The target is a ubiquitin-like domain-containing protein from Flavobacteriaceae.

Target sequence: MADVTVNFKHPTDGRVISVTLDDSMTGQEVIGELIANEFVPASSEGYNIAIKGGRQLTNGKTLLENEVKDNDTIRVIPATDAGNITF

Starting nanobody, numbered sequentially along the chain: EVQLVESGGGLVQTGDSLRLSCAASGSDLDDDIFAWFRQAPGKQRELVARVRSPSFRIYADFAKVRFTISRDTAKQTVYLQMSSLRPEDTAVYYCAVPRHGLWYWGQGTQVTVSS

Structure prediction before any mutation:
């Protein structure tokens, strides 16, 4: 396993944080850490994450399996009750 | 109650490296967020880095290339490894822990980088 450094963009206020994390973490584990670090609030609908200008990550796969690269910007996307999960 | 003691600051030259340490004591520290902040003369205190899980380390943009936060849970110690130091890194560096809406701060350690 190896470290990767990425930027997360907040869904509503545009804040960006840089994070160094283990590329063996799954998308779901990453979302859990964003909540635990109070970057985004806990949500019963959950979140998705997507590379800015690119594909949404699969939450059940690791960052390595999702082909995340150093300096990727990842948008945090809240799900909603109204329509189910969007990409 | 959390007590934090920073150490490792000093006078260094541009390009040098320096490692700051933050010794923490208190109960139930394993799930706490630990942060390094810095405050330069005449400026507001600003976040440098933070960590809760050792595998998920958050940095300010200016720090993400040159600084590394790490945590040794067994020693209850948090480190900030600073490399390629520049005069603008001159500041008092503080270790901090947020708990229940309250921030606990150390006394700070001075880092001075000469040109």
């Amino acid at each position: 396993m190896a470290d990767v450094t990425v930027n997360f963009k907040h869904p509503t206020d545009g804040r960006v944080i840089s994070v160094t994390l283990d590329d063996s973490m799954t998308g779901q584990e990453v979302i859990g850490e964003l909540i635990a670090n109070e970057f985004v609030p806990a949500s019963s609908e959950g979140y998705n994450i997507a590379i800015k200008g690119g594909r949404q990550l699969t939450n059940g796969k690791t960052l390595l399996e999702n082909e995340v690269k150093d300096n990727d910007t990842i948008r945090v996307i809240p799900a909603t009750d109204a329509g189910n999960i969007t990409f | 109650e959390v007590q934090l003691v920073e150490s490792g600051g000093g006078l260094v030259q541009t390009g040098d490296s320096l490692r700051l340490s933050c010794a923490a004591s208190g109960s139930d520290l394993d799930d706490d967020i630990f942060a390094w902040f810095r405050q330069a003369p005449g400026k507001q205190r600003e976040l440098v880095a933070r960590v809760r899980s050792p595998s998920f380390r958050i940095y300010a943009d200016f720090a993400k290339v040159r600084f590394t936060i790490s945590r040794d849970t067994a020693k209850q110690t948090v480190y900030l490894q600073m490399s390629s130091l520049r005069p603008e890194d001159t500041a008092v560096y503080y270790c901090a822990v947020p708990r229940h809406g309250l921030w606990y701060w150390g006394q700070g350690t001075q880092v001075t980088v000469s040109s």

All structures here are computed, and every effect on binding is inferred from those models rather than measured.

The first candidate changes the nanobody's arginine 57 to aspartate, isoleucine 58 to glutamate and tyrosine 59 to alanine, all in CDR2. Arg57 forms a salt bridge with target Asp3, Ile58 packs against target Ile17 and Asn37, and the backbones of Arg57 and Tyr59 hydrogen-bond to those of target Thr20 and Ser18. Predicted affinity is far lower, and no reliable pose emerges. Placing acids beside Asp3 and a hydrophobic patch is probably costly, though the mutations cannot be separated.

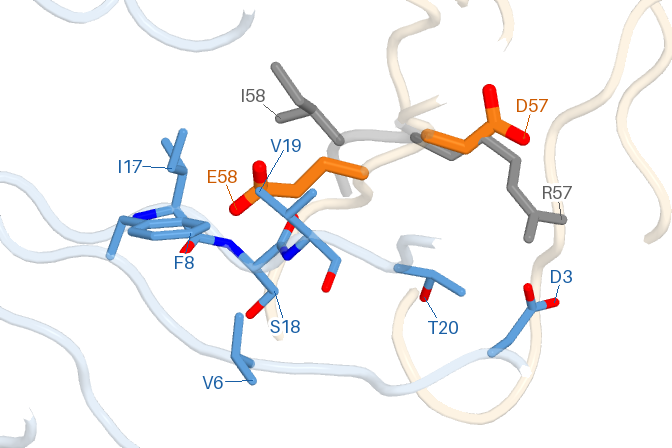
Arginine 57 to aspartate and isoleucine 58 to glutamate, overlaid on the earlier pose near target Asp3, Ile17 and Thr20, with old side chains gray, new ones orange and target residues blue. Dashes in these pictures mark polar contacts in a single prediction; the text counts only contacts that most of the models share.

Next is leucine 102 to alanine, at a CDR3 position with no stable target contact. Predicted binding is essentially unchanged. Alanine makes no lasting contact either, and the starting design remains the current lead.

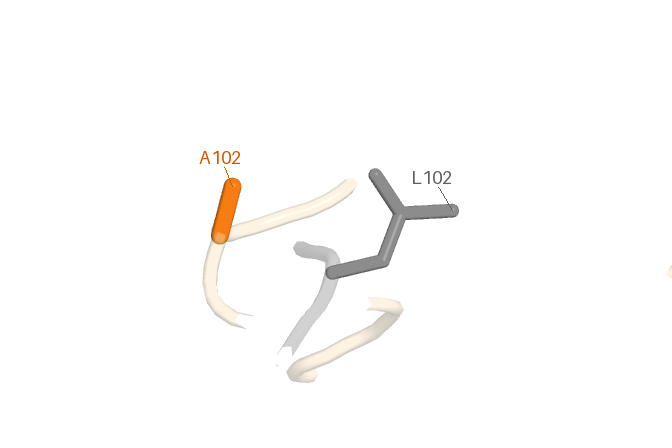
Leucine 102 to alanine, with no target residue near enough to show.

Serine 55 to aspartate is paired with tyrosine 59 to alanine. The original residues make backbone hydrogen bonds to target Asp22 and Ser18, respectively. This candidate ranks lower, and its placement is uncertain. Repulsion from Asp22 or loss of the aromatic ring could contribute, but neither is tested alone.

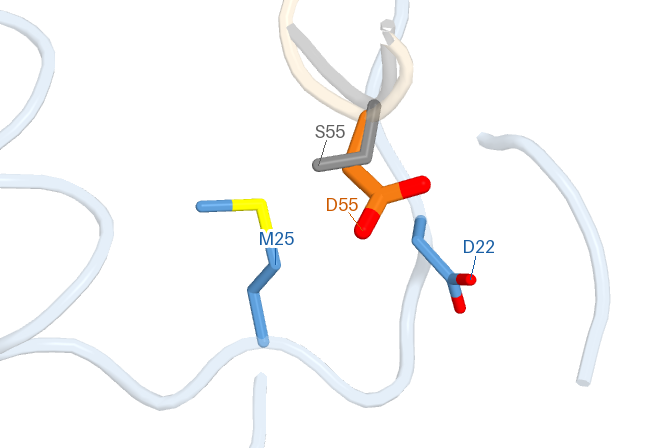
Serine 55 to aspartate beside target Asp22 and Met25.

Phenylalanine 56 to histidine alters the CDR2 residue nestled among target Val19, Leu21, Met25, Glu33 and Leu34. The mutation is expected to hurt badly. The model cannot settle on a pose, plausibly because a smaller, polar ring fits this mostly hydrophobic pocket poorly.

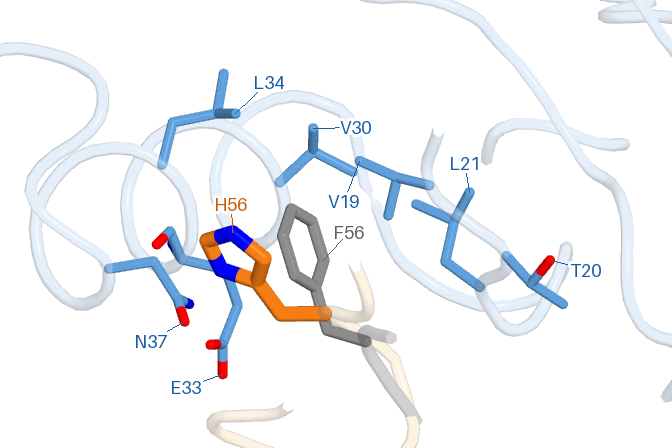
Phenylalanine 56 to histidine, overlaid on the earlier pose among target Val19, Leu21, Glu33 and Leu34.

Another candidate combines arginine 52 to glutamine, phenylalanine 56 to tryptophan and tyrosine 59 to asparagine. Arg52, in CDR2, forms a salt bridge with target Glu33 and rests against Ala36; Phe56 fills the pocket, and Tyr59 pairs with target Ser18. Predicted binding is sharply reduced, with no dependable pose. Glutamine lacks the charge and tryptophan may crowd the pocket, but their shares are unknown.

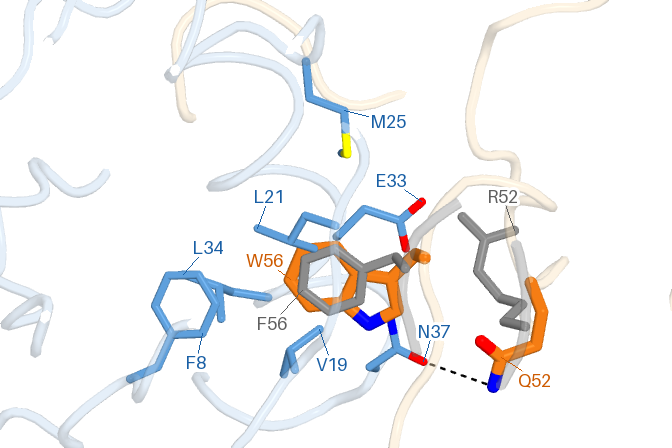
Arginine 52 to glutamine and phenylalanine 56 to tryptophan near target Val19, Leu21, Glu33 and Leu34.

Arginine 52 to tryptophan, on its own, replaces the partner of target Glu33 and Ala36. It ranks far lower and cannot be placed with confidence. A bulky neutral ring apparently cannot stand in for a flexible positive side chain at this acidic spot on the helix.

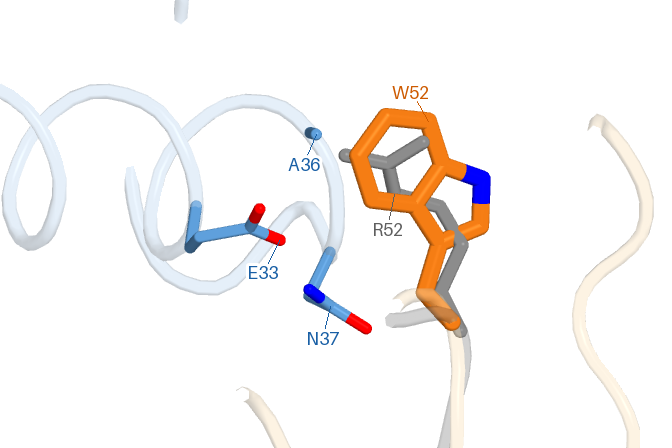
Arginine 52 to tryptophan near target Glu33, Ala36 and Asn37.

Serine 55 to leucine changes the residue whose backbone bonds to target Asp22. Predicted affinity is higher. Leucine keeps the hydrogen bond and also packs against Asp22, so a closer fit at this edge may explain the gain. This candidate becomes the current lead.

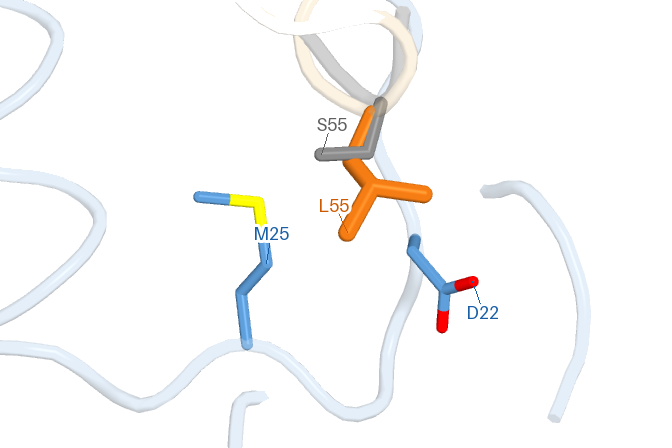
Serine 55 to leucine beside target Asp22 and Met25.

Arginine 52 to phenylalanine, serine 53 to tryptophan and phenylalanine 56 to tryptophan come together. Arg52 pairs with target Glu33, which Ser53 only grazes, and Phe56 now also reaches target Phe8 and Val30. The combination is expected to hurt greatly, and no convincing complex forms. The lost salt bridge and the added bulk are both plausible causes.

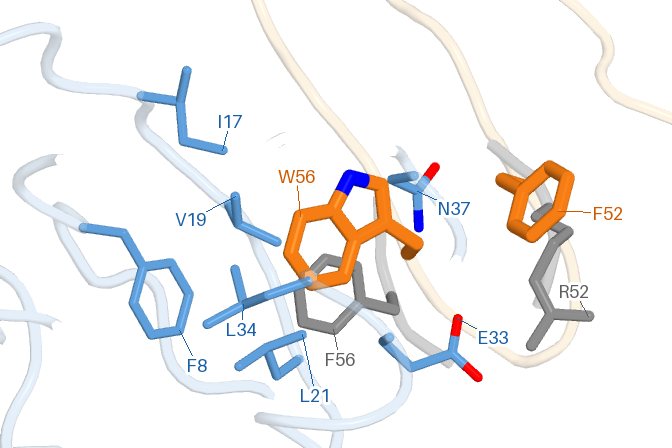
Arginine 52 to phenylalanine and phenylalanine 56 to tryptophan near target Phe8, Val19, Glu33 and Leu34.

Arginine 50 to tyrosine replaces a CDR2 side chain that hydrogen-bonds to the backbone of target Asn37. Predicted affinity falls steeply, leaving the pose unresolved. A rigid tyrosine probably cannot reproduce arginine's reach and bonding geometry at the end of the helix.

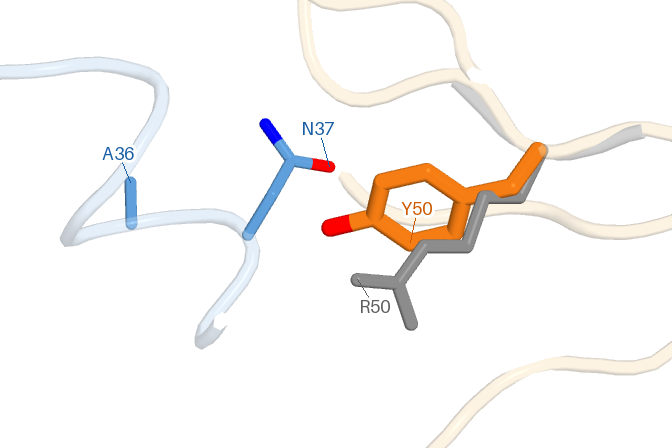
Arginine 50 to tyrosine, overlaid on the earlier pose near target Ala36 and Asn37.

The next candidate carries aspartate 31 to asparagine in CDR1, leucine 55 to serine, and proline 98 to arginine in CDR3. Neither Asp31 nor Pro98 holds a target contact, while Leu55 bonds to and packs against target Asp22. Predicted binding is improved. Arg98 gains a salt bridge with target Glu38, Asn31 stays out of contact, and Ser55 only brushes the target. The new charge pair is the likeliest reason, though it is not isolated. All three mutations carry into the current lead.

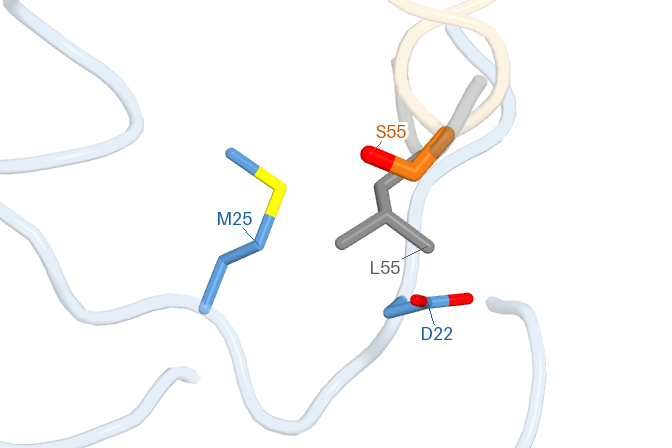
Leucine 55 to serine beside target Asp22 and Met25.

Arginine 52 to tryptophan is now joined by isoleucine 58 to serine. Arg52 engages target Glu33 and Ala36, and Ile58 lies against target Ile17, Val19 and Asn37. The candidate ranks much lower, without a trustworthy pose. Trp52 was already damaging alone, so this says little about Ser58.

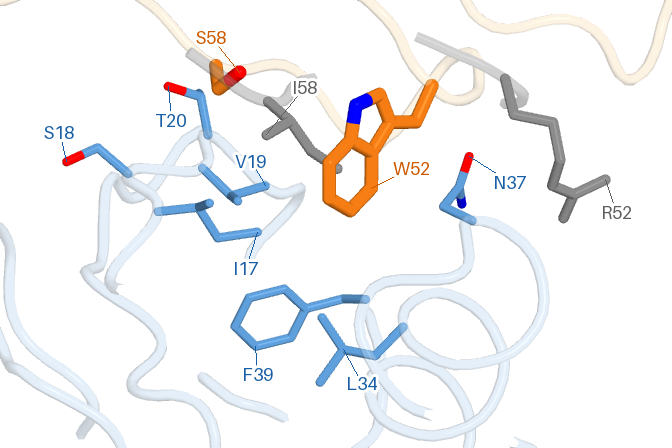
Arginine 52 to tryptophan and isoleucine 58 to serine near target Ile17, Val19, Leu34 and Asn37.

Arginine 52 to histidine, isoleucine 58 to valine and tyrosine 59 to alanine alter those same contacts, plus the residue paired with target Ser18. Predicted affinity is much lower. His52 still touches Ala36 but offers Glu33 a hydrogen bond in place of the salt bridge. Val58 retains only Ile17, while Ala59 keeps its backbone bond. The binder's Phe56 gains contact with target Phe8 and Asn37, which apparently cannot offset the lost charge pair and thinner packing.

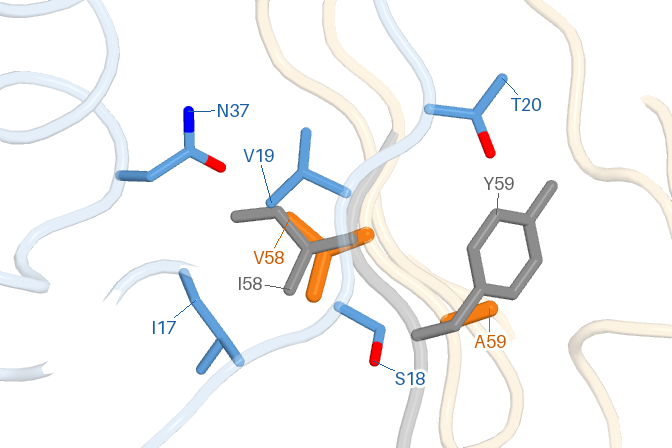
Isoleucine 58 to valine and tyrosine 59 to alanine near target Ile17, Ser18, Val19 and Asn37.

Serine 55 to glutamate changes a residue that now skims target Thr20, Leu21, Asp22 and Met25. Predicted binding stays about level. Glu55 is also only loosely in contact; the binder's Ser53 gains a hydrogen bond to target Glu33, and its Arg57 loses packing against target Thr20. These shifts may cancel, and an acid is evidently tolerable here. The current lead keeps serine.

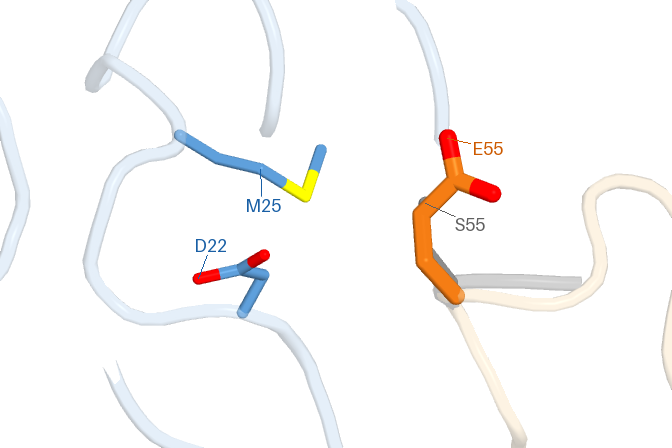
Serine 55 to glutamate beside target Asp22 and Met25.

Arginine 52 to phenylalanine and arginine 57 to valine replace the partners of target Glu33 and Asp3; Arg57 also bonds to and packs against target Thr20. The pair is expected to hurt severely, and the pose is indeterminate. Neither replacement can form a salt bridge, which probably matters on so acidic a surface.

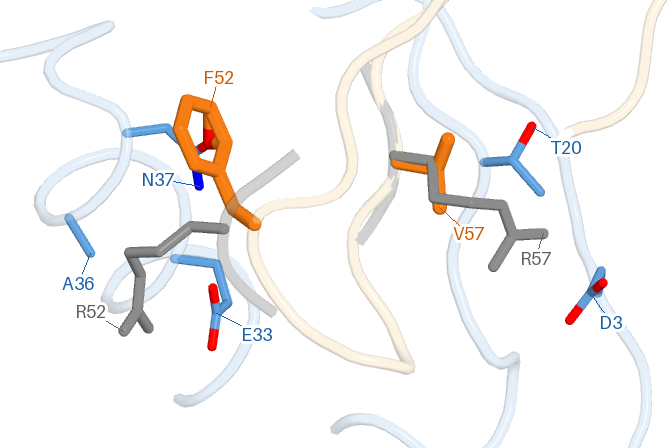
Arginine 52 to phenylalanine and arginine 57 to valine near target Asp3, Thr20 and Glu33.

Arginine 50 to glycine, arginine 52 to lysine and arginine 98 to isoleucine change the residues holding target Asn37, Glu33 and Glu38, respectively. Predicted binding is greatly reduced, with no reliable placement. Lysine preserves a charge, but the other polar links are given up, so whether it could substitute alone remains open.

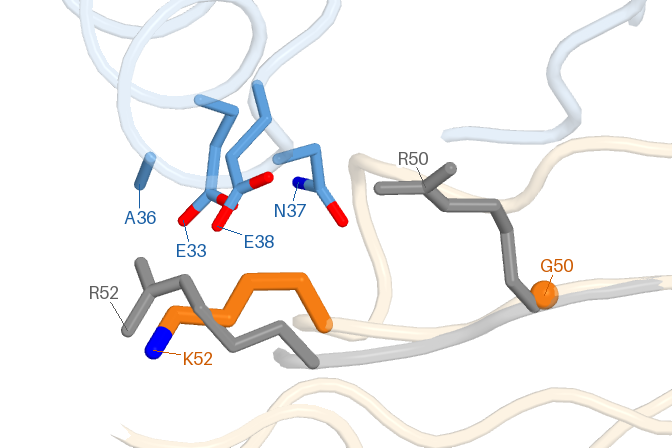
Arginine 50 to glycine and arginine 52 to lysine, overlaid on the earlier pose near target Glu33, Asn37 and Glu38.

Isoleucine 58 to serine is tried with arginine 98 to histidine. Ile58 covers target Ile17, Val19 and Asn37, and Arg98 pairs with target Glu38. This candidate ranks far lower, and the model finds no firm pose. Serine offers little hydrophobic surface and histidine is mostly uncharged, so either could be responsible.

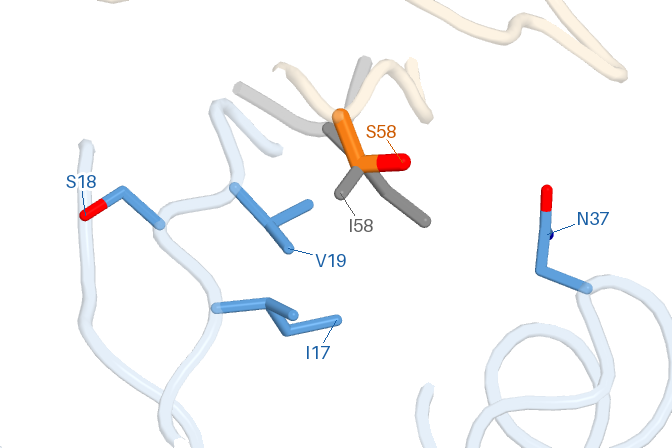
Isoleucine 58 to serine near target Ile17, Val19 and Asn37.

Serine 53 to isoleucine in CDR2 accompanies histidine 100 to arginine in CDR3. Ser53 lightly touches target Glu33, and His100 has no lasting contact. The mutations are expected to help. Ile53 packs against Glu33, while Arg100 finds no stable partner. The added packing is the visible explanation, though extra positive charge near an acidic target could also count. Both mutations enter the current lead.

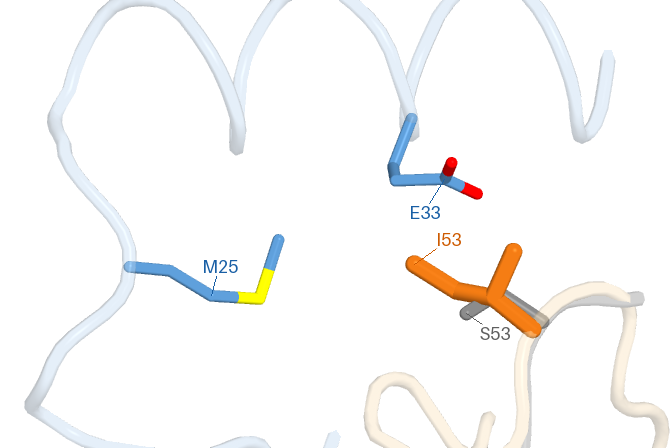
Serine 53 to isoleucine beside target Met25 and Glu33.

Serine 55 to tryptophan is tested in this background, where serine both bonds to the backbone of target Asp22 and packs against it. Predicted affinity is about the same. Tryptophan keeps those contacts and reaches target Met25, suggesting that this edge has room for bulk but need not reward it. Serine stays.

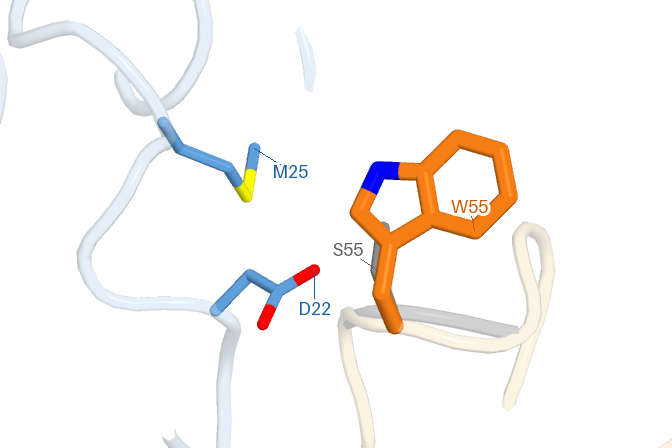
Serine 55 to tryptophan beside target Asp22 and Met25.

Arginine 52 to glutamate reverses the charge facing target Glu33 and Ala36. Predicted binding is drastically reduced, and no credible pose remains. Repulsion probably takes the place of the salt bridge, consistent with the poor showing of every candidate that replaces Arg52.

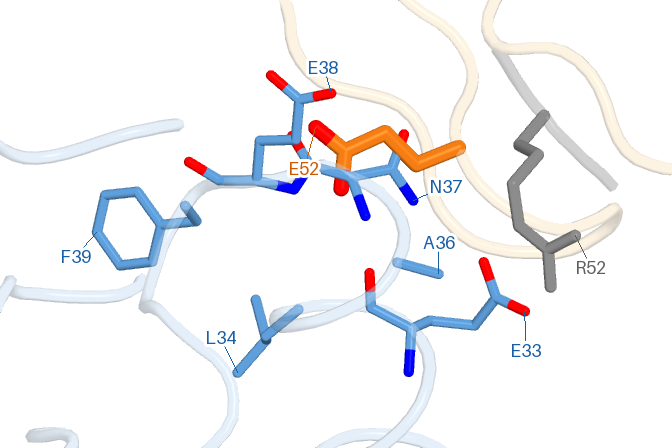
Arginine 52 to glutamate, overlaid on the earlier pose near target Glu33, Ala36 and Glu38.

The best design overall is the current lead, which ranks far higher than the start and has a confidently predicted interface. Its net mutations are aspartate 31 to asparagine, serine 53 to isoleucine, proline 98 to arginine and histidine 100 to arginine.

Final sequence: EVQLVESGGGLVQTGDSLRLSCAASGSDLDNDIFAWFRQAPGKQRELVARVRIPSFRIYADFAKVRFTISRDTAKQTVYLQMSSLRPEDTAVYYCAVRRRGLWYWGQGTQVTVSS

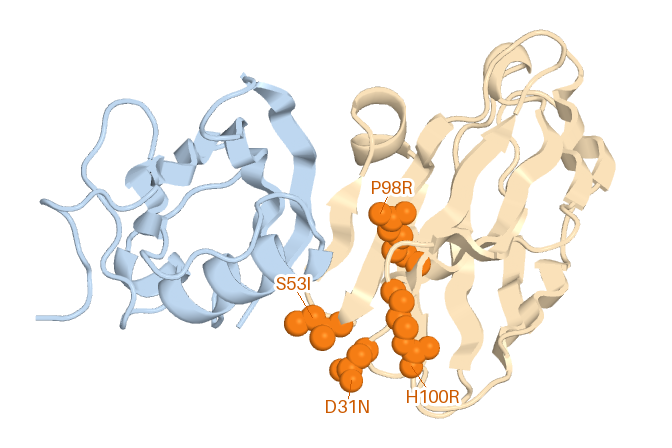
The final complex, with the target pale blue, the nanobody pale orange and side chains that differ from the start as orange spheres.

The predictions favor a binder whose CDR2 runs along the target's strand, with backbone bonds from positions 55, 57 and 59 to target Asp22, Thr20 and Ser18. Phenylalanine at 56 suits the pocket around target Val19, Leu21, Met25 and Leu34, and isoleucine at 58 covers target Ile17 and Asn37. Around this hydrophobic core they favor arginines: at 52 for target Glu33, at 50 for the Asn37 backbone and, on evidence from combined mutations only, at 57 for Asp3 and 98 for Glu38. Isoleucine at 53 appears to add useful packing against Glu33, while position 55 accepts varied side chains and Leu102 is dispensable. The clearest things to avoid are an acidic or bulky neutral residue at 52, tyrosine at 50 and a polar ring at 56; shrinking or charging position 58 also looks unfavorable.